Student: The target is the exodeoxyribonuclease 7 small subunit: MSEEEHKEHAPTFEEAMEHLEQIVTKLEENDVPLEKAIDLFQEGMALSKICHDKLESVSKKMDQMISSDGESKPFTLREDDQQ
The starting binder is: MKKKKKKKKKRKKKKILAKLLKKLLKSIIKYHDINTRLAKKALEIVEEEKKSKNSSDAEPLEKFYEKIEKFYEEYDNLNKSLLKRVIKALKKLQ
All structures and binding outcomes here are computed predictions, not measurements.

Would K30V with F64G likely compromise the binder's hold on the target?

Tutor: Yes, severely, and no reliable complex is predicted. K30, in the binder's first helix, lies against target M17, while F64, in the second, covers target L34, A37, I38 and F41. Glycine strips away that hydrophobic cover and favors helices poorly, a plausible cause, though K30V may contribute.

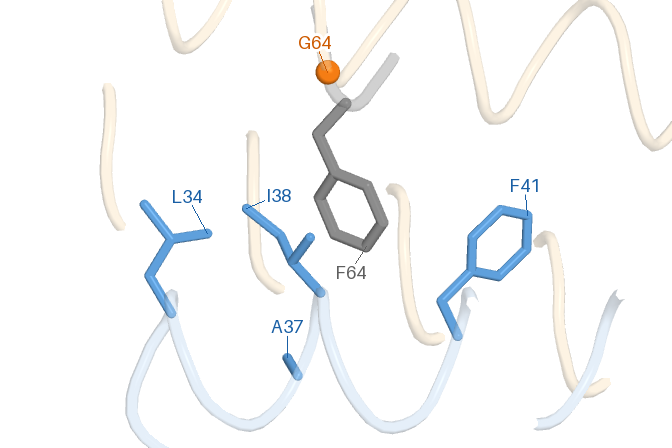
F64G beside target L34, A37, I38 and F41, with the old side chain gray, the new orange and the target's residues blue. Each close-up shows one of several predicted models, with close polar atoms joined by dashes; a bond that most other predictions lack is treated as absent in the text.

Student: Starting again from the original, how would you classify the predicted effect of K10E with L82S on binding?

Tutor: Decreased. Neither residue at binder position 10 has a lasting target contact. L82, in the second helix, rests against target H52, L55 and E56, whereas serine only grazes E56. Binder R85 gains a salt bridge to target E56, apparently too little to replace leucine's packing.

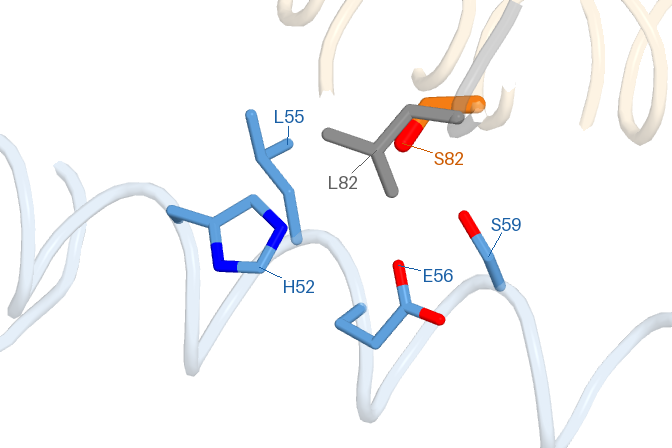
L82S near target H52, L55, E56 and S59.

Student: Do R37W and L82A raise predicted binding?

Tutor: They don't; they lower it sharply, leaving no trustworthy pose. R37, in the first helix, forms salt bridges with target E21 and E28 and touches V24. Tryptophan cannot pair with those acids, and alanine shortens binder position 82 again. Both losses could matter.

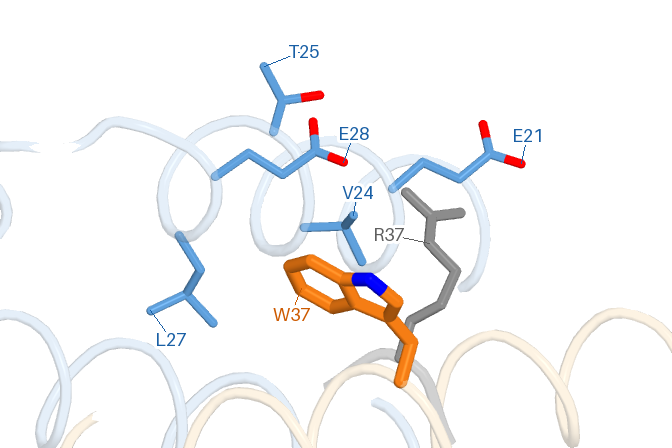
R37W among target E21, V24, T25, L27 and E28.

Student: Does modelled binding survive K30R with I68S intact?

Tutor: No, it weakens greatly. Binder R30 keeps target M17 and adds salt bridges to E14 and E21. S68, in the second helix, still touches target F41, but binder I45 loses target A37, and binder F64 loses target L34 and A37. A small polar residue may support this hydrophobic cluster poorly, though neither mutation is tested alone.

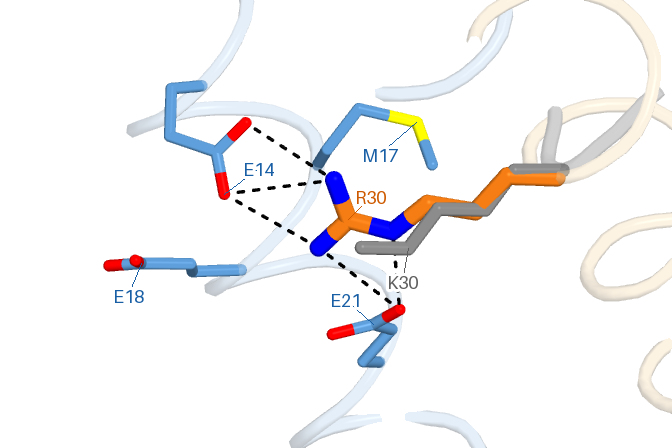
K30R near target E14, M17, E18 and E21.

Student: Would L21V with L61K likely loosen the hold?

Tutor: Yes, it likely would. In the first helix, L21 meets target M62 and I66, while valine just brushes M62. In the second, L61 touches target L34, which lysine fails to engage. The binder shifts, gaining contacts around target M62, M65 and I66 while F64 loses target L34 and A37. Disturbing that latter patch may be the greater cost.

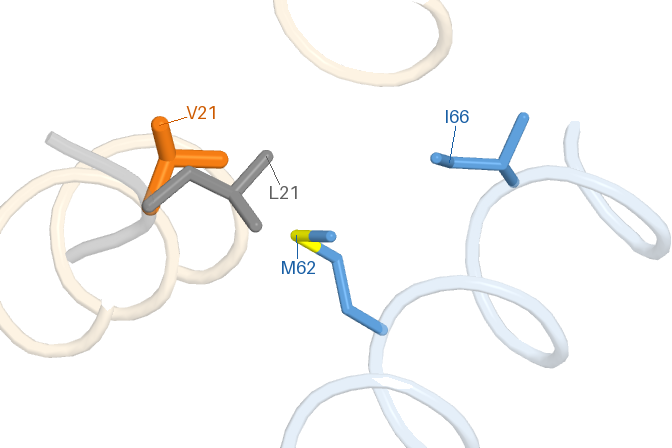
L21V beside target M62 and I66.

Student: How do you classify expected binding with L24H and Y31L?

Tutor: Increased, and this variant becomes the working design. Both sit in the first helix. L24 touches target V58 and S59; histidine lies against L55, V58 and M62 and hydrogen-bonds to S59 and the L55 backbone. Binder L31 gives up tyrosine's hydrogen bonds to target S48 but keeps M17, C51, H52 and L55. Leucine seems sufficient for this largely nonpolar pocket, although the credit belongs to the pair.

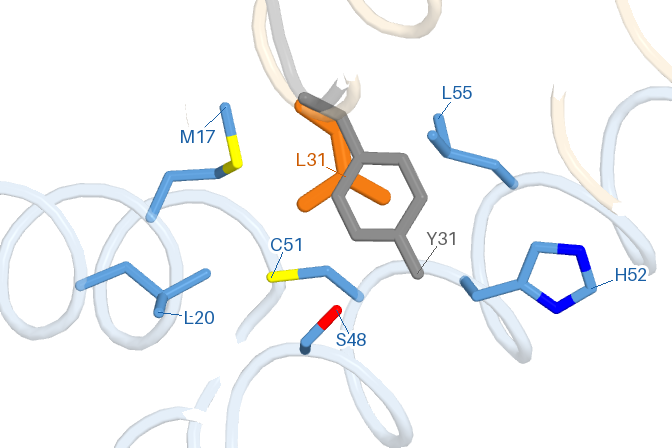
Y31L among target M17, L20, S48, C51, H52 and L55.

Student: On that working design, do I28A and Y75L raise computed binding?

Tutor: They don't; they lower it. Alanine in the first helix scarcely reaches target L55, which I28 covers. Leucine in the second drops Y75's contact with target H52. Binder L82 also loses target H52 and E56, suggesting that smaller side chains leave this region underfilled.

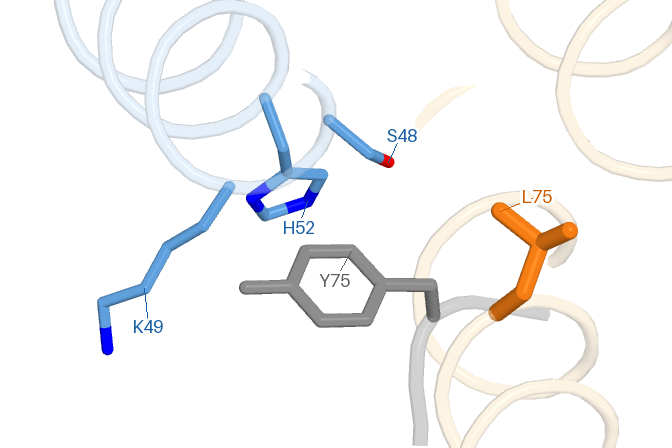
Y75L near target S48, K49 and H52.

Student: Is binding predicted to survive L38E with A42S?

Tutor: No, it weakens drastically, with no dependable placement of the binder. In the first helix, L38 sits against target V24, F41 and G44, and A42 against F41. Burying a charge there would be costly, and serine adds more polarity, which probably explains the result.

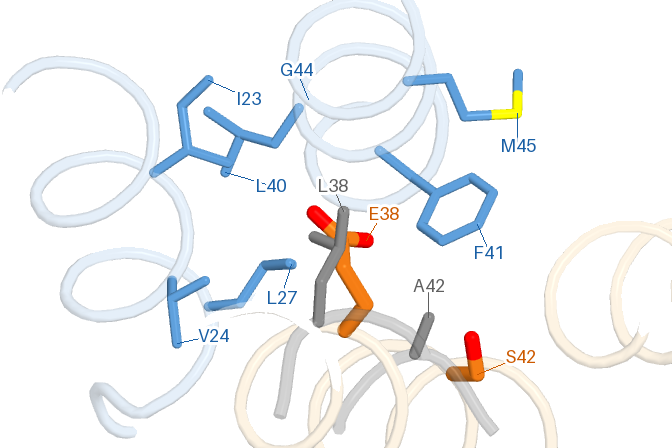
L38E and A42S laid onto the earlier design's pose, near target I23, V24, L27, L40, F41, G44 and M45.

Student: Would K9E with L78Y likely compromise the hold?

Tutor: Unlikely; it probably stays about the same, so the working design is kept. Binder K9 only skims target R78, and glutamate finds no stable partner. In the second helix, tyrosine touches target H52 just as L78 does, so the ring seems to fit without adding anything.

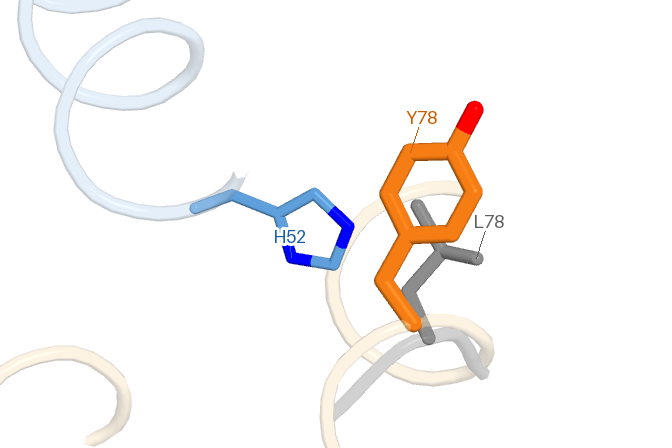
L78Y beside target H52.

Student: Classify the predicted effect of L21S with H24R.

Tutor: Essentially unchanged, and neither is carried forward. Binder S21 has little of leucine's contact with target M62. R24 keeps target V58 but loses histidine's hydrogen bonds and other packing. Binder L20 picks up target M62, perhaps compensating. Those hydrogen bonds therefore look dispensable, as does a large side chain at 21.

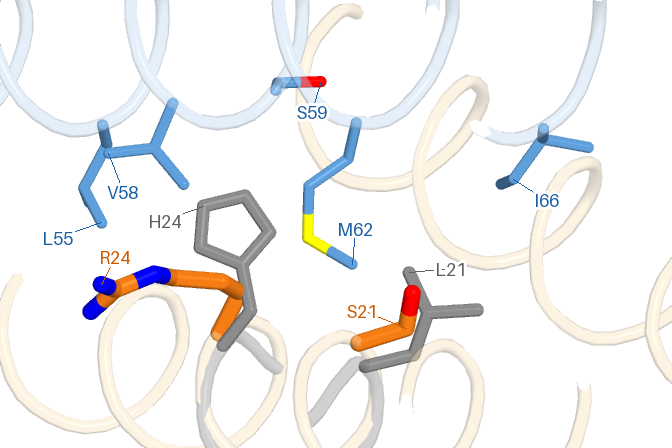
H24R and L21S near target L55, V58, S59, M62 and I66.

Student: Do N35S and F64L raise modelled binding?

Tutor: They don't; it is about flat, and the working design stays. Serine in the first helix preserves N35's hydrogen bond to target S48. Binder L64 retains only I38 from phenylalanine's target patch, while binder I45 gains target L27. Compared with the glycine variant, this suggests that position 64 needs some hydrophobic bulk but no ring.

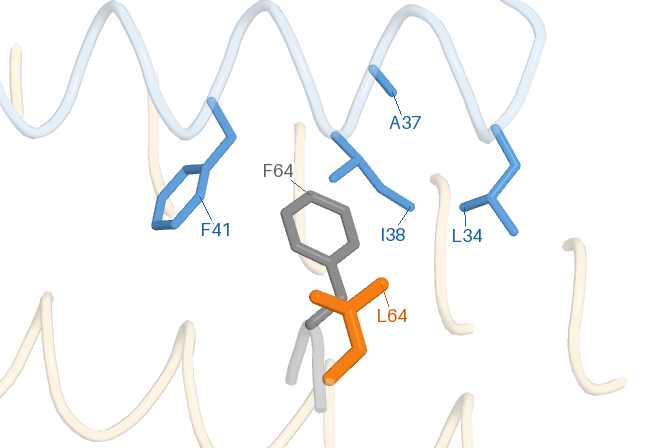
F64L beside target L34, A37, I38 and F41.

Student: Does expected binding come through I16E and S27D intact?

Tutor: Yes, about level, and the working design is unaltered. Both lie in the first helix. Position 16 has no persistent target contact either way, and aspartate touches target F13 as S27 does. These positions may be exposed enough to keep a charge in water.

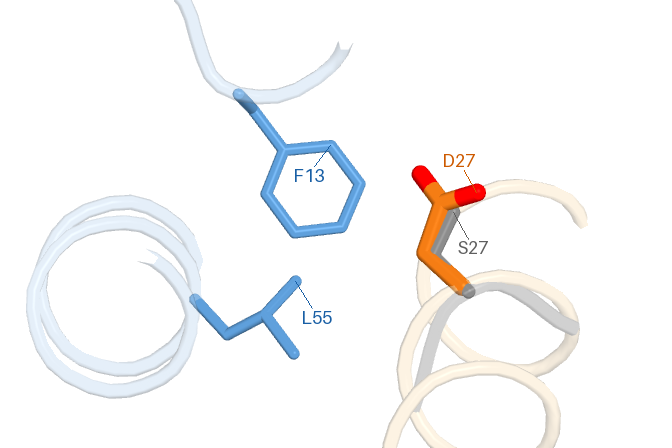
S27D near target F13 and L55.

Student: Would L31P with F71L likely weaken the hold?

Tutor: Yes, greatly; no convincing complex is predicted. Proline probably disrupts the first helix just where L31 meets target M17, C51, H52 and L55. F71, in the second helix, spans target F41, M45 and S48, and leucine offers less surface, though its share of the damage is unknown.

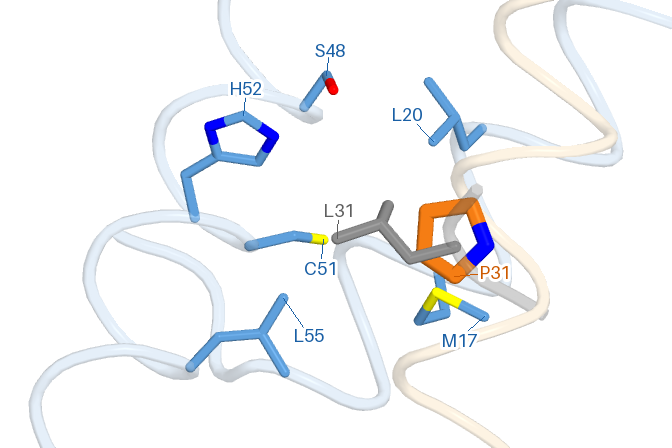
L31P among target M17, L20, S48, C51, H52 and L55.

Student: How would you classify predicted binding with I34L and L83E?

Tutor: Increased, making this the working design. In the first helix, I34 touches target M17 and L20; leucine also reaches E21 and V24. The salt bridge to target E21 passes from binder R37 to K30. Position 83, in the second helix, has no regular target contact before or after. Leucine's fit is the more visible explanation, but an indirect benefit from glutamate remains possible.

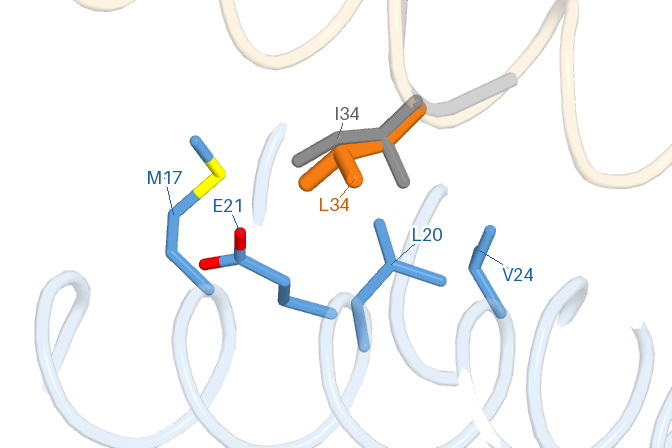
I34L beside target M17, L20, E21 and V24.

Student: Added to that design, do M1P and I68M raise computed binding?

Tutor: They don't; they lower it. The binder's first residue, in a loop, engages the target in neither form. M68 keeps isoleucine's contact with target F41 and adds M45, but binder I45 trades target L27, V32 and A37 for F41. As with serine, replacing I68 may unsettle the neighboring packing.

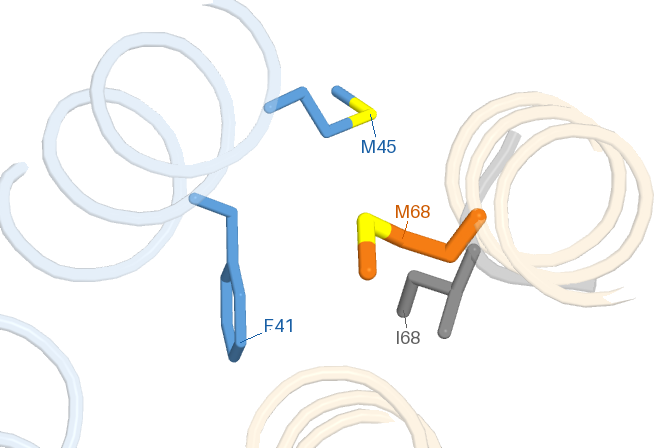
I68M beside target F41 and M45.

Student: Does predicted binding survive K4A with K67M?

Tutor: Yes, essentially intact, and neither is adopted. Binder position 4 makes no lasting target contact either way. In the second helix, K67 touches target M45, and methionine adds F41 and Q42. Binder F64 regains target A37 while binder I45 loses target V32, so the changes may cancel.

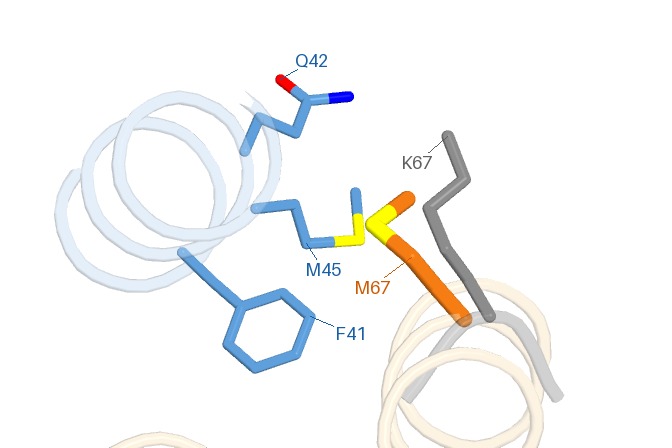
K67M near target F41, Q42 and M45.

Student: Which design is best overall?

Tutor: The one carrying L24H, Y31L, I34L and L83E, which has a confidently modelled interface and is predicted to bind better than the start: MKKKKKKKKKRKKKKILAKLLKKHLKSIIKLHDLNTRLAKKALEIVEEEKKSKNSSDAEPLEKFYEKIEKFYEEYDNLNKSLEKRVIKALKKLQ

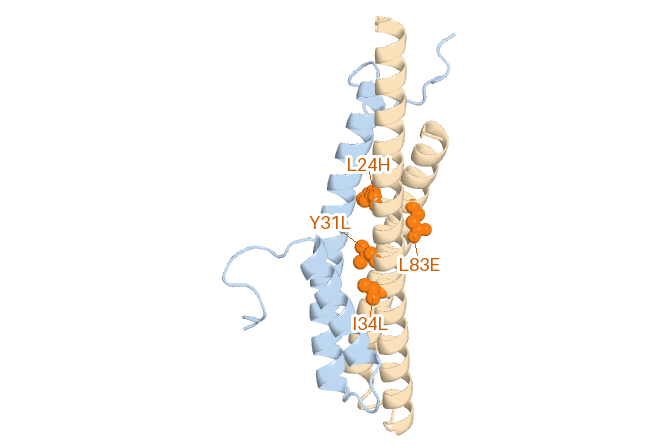
The final complex, with the target pale blue, the binder pale orange and side chains that differ from the start as orange spheres.

Student: What does this target want from a binder?

Tutor: The predictions favor a continuous hydrophobic face across two intact helices, though paired mutations make each position's role an inference. In the first helix, that means leucines at 31, 34 and 38 against target M17, L20, V24, F41 and L55, with I28 beside target L55 and small A42 beside target F41. Binder I45, L61, I68, F71 and a sizeable nonpolar residue at 64 cover the target's stretch from L27 to M45. Binder Y75, L78 and L82 gather around target H52.

The favored polar groups match nearby partners: binder K30, R37 and R85 pair with target acids, and asparagine or serine at 35 hydrogen-bonds to target S48. Histidine suits binder position 24, although a variant with arginine does about as well.

The predictions argue against charge at binder positions 38 and 61, proline at 31, glycine at 64, replacing I68 with serine or methionine, and shrinking 28, 75 or 82. Extra contacts appear to offer little when they come at the expense of the surrounding hydrophobic packing.